Q: A leucine on a helix of the serine-protein kinase rsbW lies amid the site that this two-helix minibinder is modelled to cover.

The target sequence is: MTTTRPSGLESPASRLELDFPATPDQLAEVRHTMQRWLAQCPLDERQAYDVLLAVGEACTNAIEHGHRGDGGTIRLRAVRDDAHLSITVADHGRWKAPDPSPDPMRGRGMAIIRALIPEVEVTISGSGTTVDMRLPLAHGRPTG

The starting binder is: SSLEEDLEWLREQLKRFIKIYYEAKKKGGDEEILDEYLKIIITIIPRMIWLLKYIIEELRKKQ

What kind of evidence tells us how its mutations fare?

A: Every structure and binding outcome here is a computational prediction, and none comes from an assay. Each design is compared with the baseline, meaning the best binder so far.

Q: What is the predicted effect of E36K on binding?

A: Improvement. On the binder's second helix, E36 has no stable contact with the target, whereas K36 rests against target A115. Lysine's long hydrocarbon stem may suit that small nonpolar side chain. E36K enters the baseline.

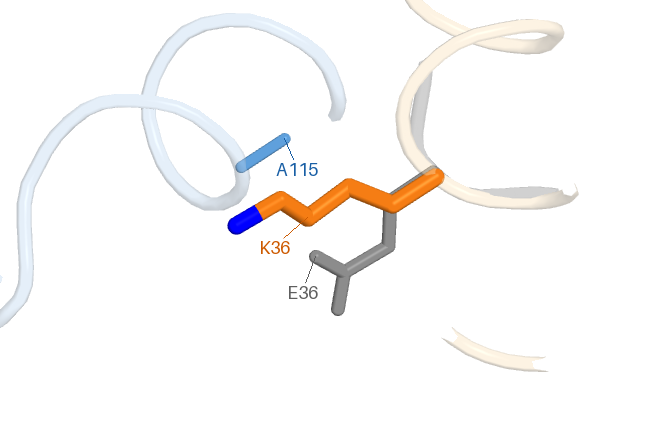
E36K beside target A115, with the old side chain in gray, the new one in orange and the target's residues in blue. Dashes in these pictures mark polar contacts in a single prediction; only those that persist from model to model count as bonds in the text.

Q: Would F17Q be a step backward?

A: Yes, predicted binding worsens. F17, on the binder's first helix, lies against target L53 and L116, while glutamine only grazes D50 and L53. Binder R47 also loses a hydrogen bond to target T60. A polar amide probably covers the leucines less well than an aromatic ring, and F17 stays.

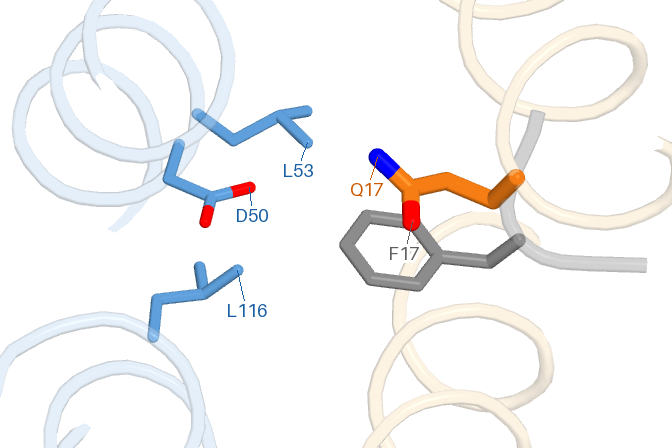
F17Q with target D50, L53 and L116.

Q: If the binder carries D6E, does it bind more strongly?

A: Yes, it is predicted to. This first-helix position keeps its salt bridge to target R31 and now also meets L27 and A28. Glutamate's extra methylene seems to add packing while preserving the charge pair. Binder R47 loses its hydrogen bond to target T60 here too, so that loss need not signal a worse design. D6E joins E36K in the baseline.

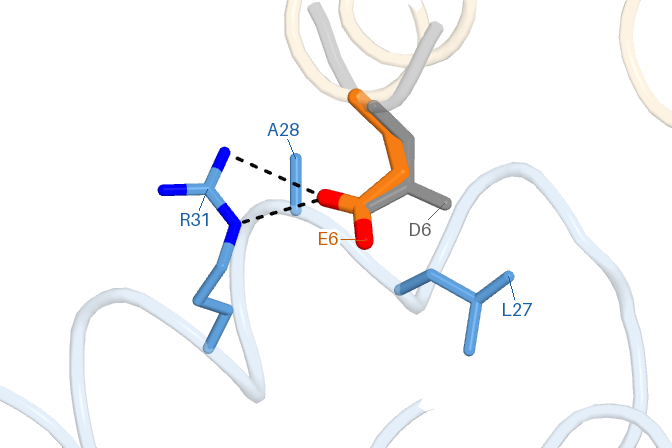
D6E with target L27, A28 and R31.

Q: What is the expected outcome of S2P relative to the baseline?

A: Likely comparable. At the start of the first helix, serine's hydrogen bond to the backbone of target D25 gives way to proline resting on the same residue. Binder W9 gains contact with target Y49 and loses it with L53. These exchanges may cancel out, and the baseline keeps S2.

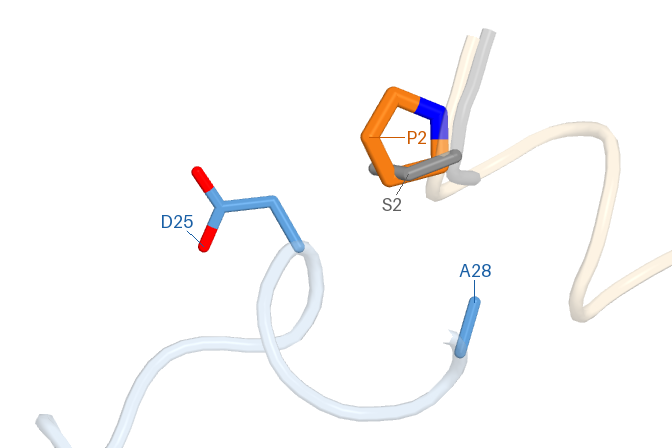
S2P with target D25 and A28.

Q: Do Q13M, I20E and I40Q together make the binder stick better?

A: No, they make predicted binding far worse. On the second helix, I40 covers target I112, A115 and L116, whereas Q40 hydrogen-bonds to D50 instead. On the first, position 13 switches from target L53 to Y49, and position 20 loses its faint contact with R46. Binder R16 trades its salt bridge with target D50 for one with E45, and binder K36 leaves A115. Uncovering the nonpolar patch is a plausible cause, but no single mutation can be blamed. None is kept.

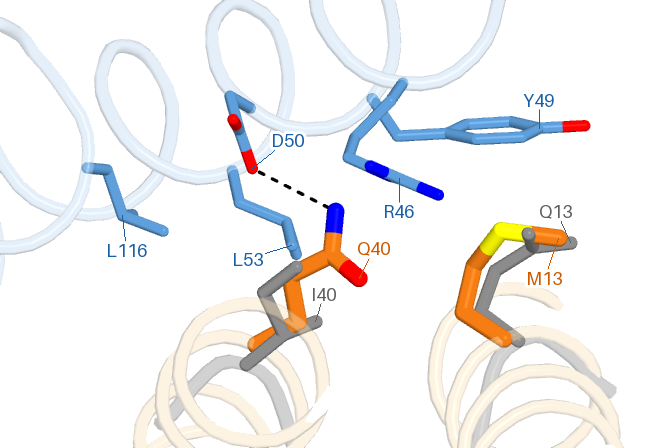
I40Q and Q13M with target R46, Y49, D50, L53 and L116, the old binder overlaid on the new pose.

Q: What verdict describes the modelled effect of L3M?

A: None. Near the start of the binder, methionine sits against target P24 and D25 just as leucine does. The two nonpolar side chains are similar in size and appear to do the same job, so L3 remains.

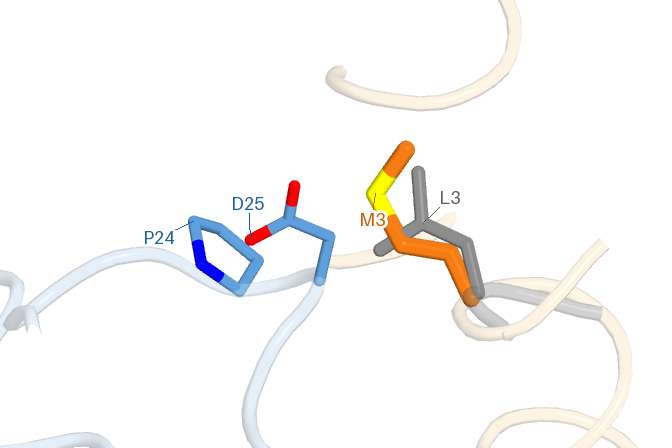
L3M with target P24 and D25.

Q: Would combining E5L, R16P and K36E set the binder back?

A: Yes, predicted binding falls sharply. L5 lacks the hydrogen bond that E5 makes from the first helix to target H32. Further along, P16 gives up arginine's contact with target Y49 and its salt bridge to D50, while E36 only skims A115. Proline may also distort the helix, and K36E undoes an earlier gain, but their shares of the damage are unknown. The baseline stands.

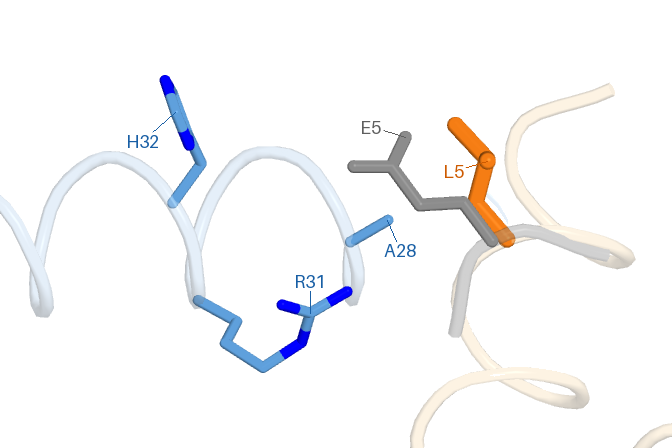
E5L with target A28, R31 and H32.

Q: With E5Q alone, does binding get stronger?

A: No, it is expected to stay about the same. Glutamine keeps the hydrogen bond to target H32 but loses the packing against A28, and binder R47 gains a hydrogen bond to target N61. A neutral polar group seems able to stand in for this glutamate. The mutation is not carried forward.

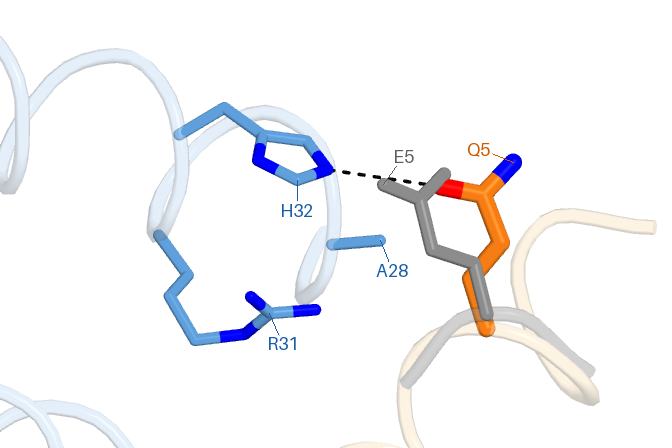
E5Q with target A28, R31 and H32.

Q: How is a design with K36E, Y37F and I44V expected to compare with the baseline?

A: Likely severely impaired. In the baseline's second helix, K36 leans on target A115, Y37 brushes R46, and I44 lightly meets L53 and I112. The variant cannot be placed reliably on the target, so there are no new contacts to explain the drop or single out a mutation. All three are dropped.

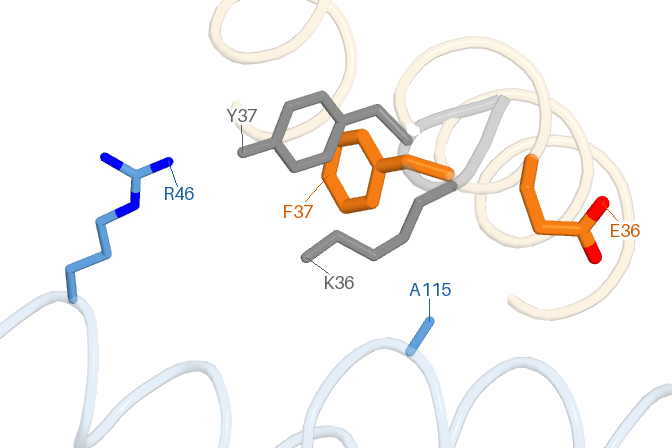
K36E and Y37F with target R46 and A115, the variant superimposed on the earlier design's pose.

Q: Does I40V help the binder hold on to the target?

A: No, predicted binding stays roughly where it is. Isoleucine sits against target I112, A115 and L116, while the shorter valine makes only light contact with L53, I112 and A115. Looser packing seems tolerable here, perhaps because the side chain remains branched and nonpolar. I40 stays.

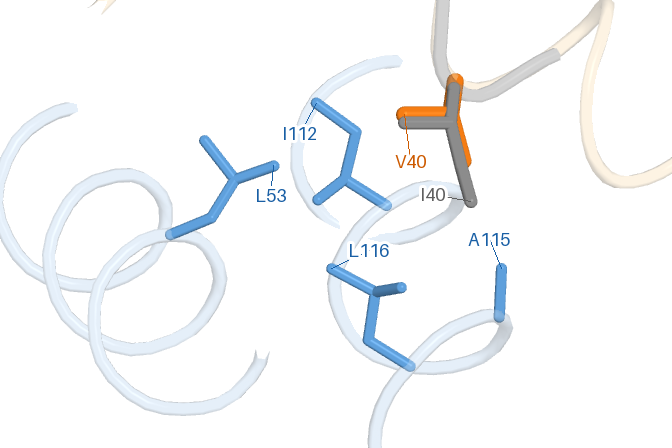
I40V with target L53, I112, A115 and L116.

Q: What change in binding is predicted for S2F?

A: None. Phenylalanine gives up serine's hydrogen bond to the target D25 backbone and only brushes D25 and A28, while binder W9 picks up target Y49. The ring apparently finds little surface to bury itself against, and the baseline is unchanged.

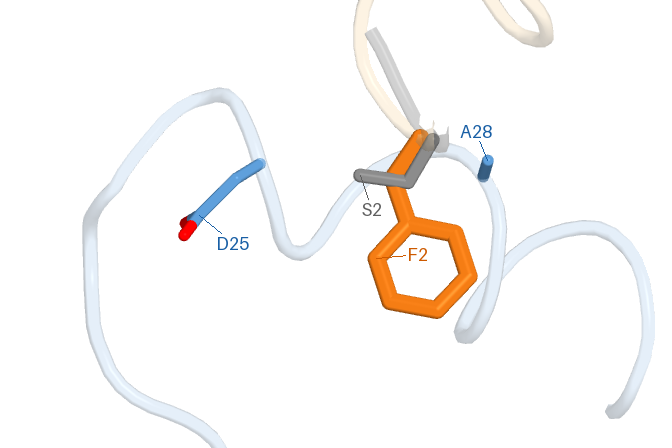
S2F with target D25 and A28.

Q: Would S2P, E5D and T43D together be a step backward?

A: No, a predicted step forward. D5 keeps glutamate's contact with target A28 and its hydrogen bond to H32, and adds a salt bridge to R31. P2 rests on target D25. On the second helix, D43 retains threonine's contact with target I112 but not R108, and binder I40 slips off I112. Since S2P alone changes little, the new salt bridge is an appealing explanation, though no design isolates E5D or T43D. All three enter the baseline.

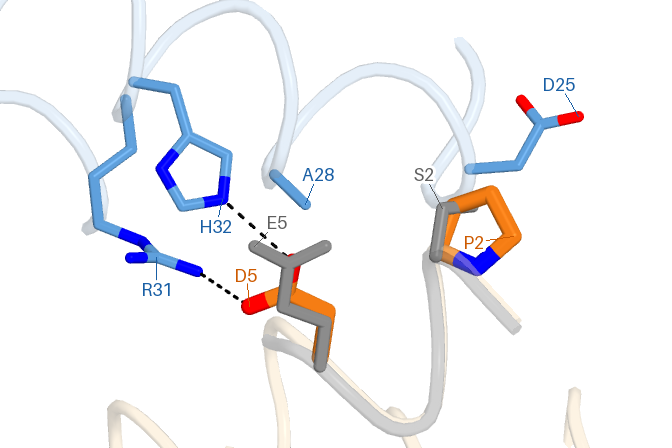
E5D and S2P with target D25, A28, R31 and H32.

Q: If this baseline carries L3W, does its binding strengthen?

A: No, it is predicted to weaken greatly. Leucine sits on target P24 and D25, whereas tryptophan spans P24, T60 and I63, and the binder shifts position. Binder D5 loses its hold on target A28, R31 and H32. New contacts, from binder P2 to target P24 and from F17 and I20 to target Y49, do not compensate. Given that methionine is tolerated, the ring's bulk is the likely problem. L3 is retained.

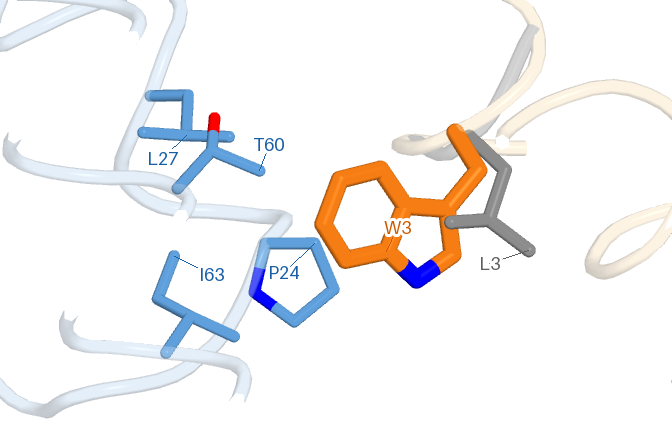
L3W with target P24, L27, T60 and I63, the old binder overlaid on the new pose.

Q: What is the expected result of Y54H against the baseline?

A: Likely comparable. Late in the second helix, either ring lies against target P24, suggesting that the smaller histidine covers enough of the proline. Binder W50 gains a hydrogen bond to target E64 without evident benefit. Y54 stays.

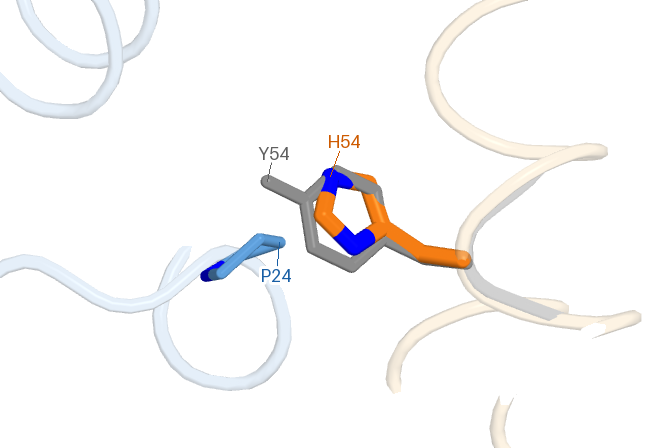
Y54H with target P24.

Q: Does K39M make the binder stick any better?

A: No, computed binding hardly moves. K39, on the second helix, has no lasting target contact, while methionine reaches target A111. The hydrogen bond from binder W50 to target E64 appears again. The contacts do not explain why these additions bring no gain, and K39 remains.

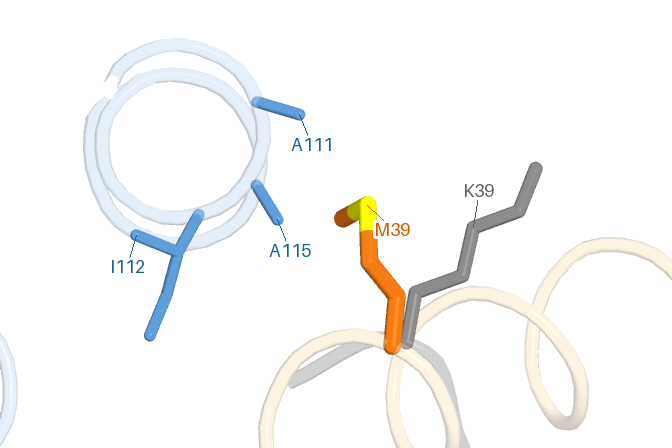
K39M with target A111, I112 and A115.

Q: Briefly, what is the predicted consequence of D5Y, R16W and I40F together?

A: A steep decline. In the baseline, D5 and R16 form salt bridges to target R31 and D50, respectively, and I40 fits against A115 and L116. The variant has no trustworthy modelled placement. Removing both charges while adding large rings could cost attraction and cause crowding, but the individual effects cannot be separated. The baseline holds.

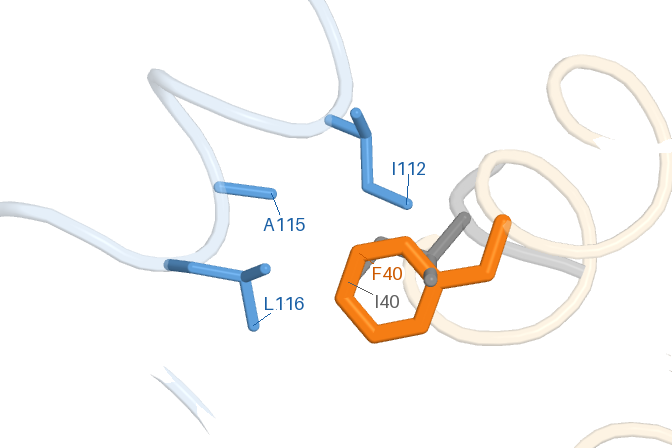
I40F with target I112, A115 and L116.

Q: Would the binder lose ground with D5N, W50Y and L51F?

A: No, the prediction is closer to standing still. N5 loses aspartate's salt bridge to target R31 and hydrogen bond to H32. On the second helix, Y50 keeps tryptophan's contacts with target P24, T60 and E64 but lets go of L27 and I63. Meanwhile, F51 settles against P24 and L27, which leucine only grazes, and binder E6 gains a hydrogen bond to the target A28 backbone. Gains may offset losses, so the D5 salt bridge appears dispensable in this combination. None is adopted.

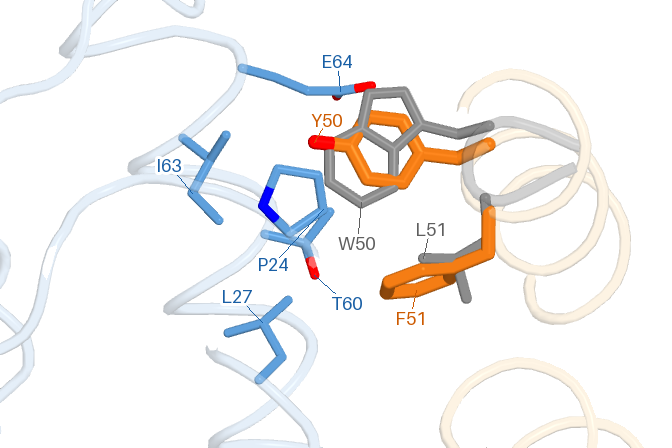
W50Y and L51F with target P24, L27, T60, I63 and E64.

Q: With L51V, does binding get stronger?

A: No, it is modelled as about the same. Leucine's slight contact with target P24 and L27 disappears with valine, and binder W50 gains the hydrogen bond to target E64. There is probably little to lose by shortening so peripheral a side chain. L51 stays.

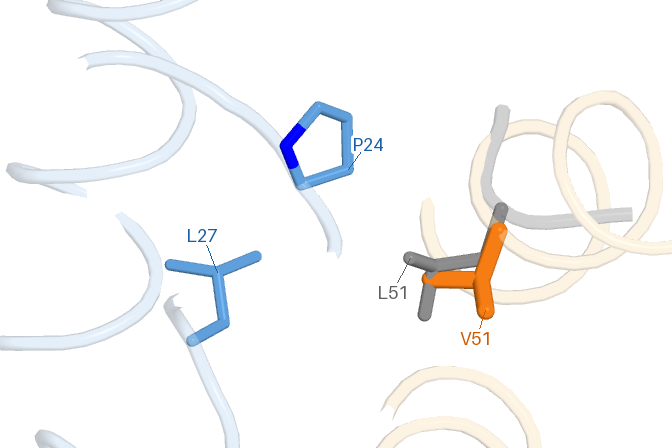
L51V with target P24 and L27.

Q: Which design comes out best overall?

A: The one carrying S2P, E5D, D6E, E36K and T43D. Its predicted binding is far better than the starting binder's, and its interface is modelled with confidence.

Its sequence is: SPLEDELEWLREQLKRFIKIYYEAKKKGGDEEILDKYLKIIIDIIPRMIWLLKYIIEELRKKQ

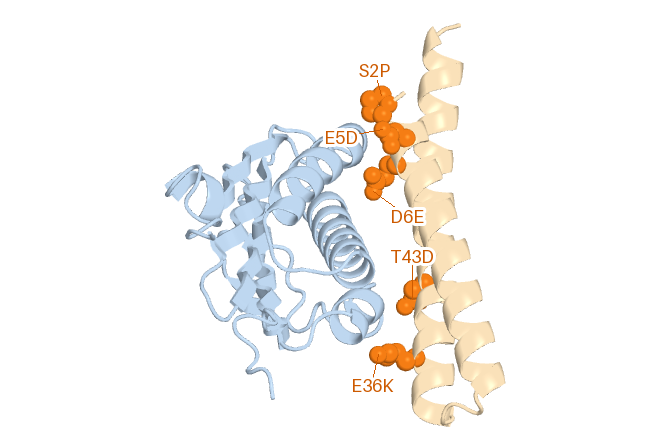
The whole final complex, with the target in pale blue, the binder in pale orange and side chains that differ from the start as orange spheres.

Q: What does this target want from a binder?

A: The predictions favor nonpolar cover supported by well-placed charges. On the first helix, that means acidic side chains facing target R31, with glutamate preferred over aspartate at position 6 and, less certainly, aspartate at 5. Binder R16 pairs with target D50, while the aromatic W9 and F17 cover L53, the leucine amid the site.

On the second helix, they favor lysine over glutamate at 36 and a branched nonpolar residue at 40, both near target A115. Binder R47 pairs with target E57, and W50 spreads its ring across P24, L27, T60, I63 and E64. The case for W9 and R47 rests on contacts alone, since neither is mutated.

The predictions argue against tryptophan at 3 and glutamine at 17. Combinations that remove R16, reverse E36K, or put a polar or bulky residue at 40 also fare badly, though the blame there is unresolved. The single changes tried at 2, 39, 51 and 54 matter little, so an added contact at the edge does not by itself promise stronger predicted binding.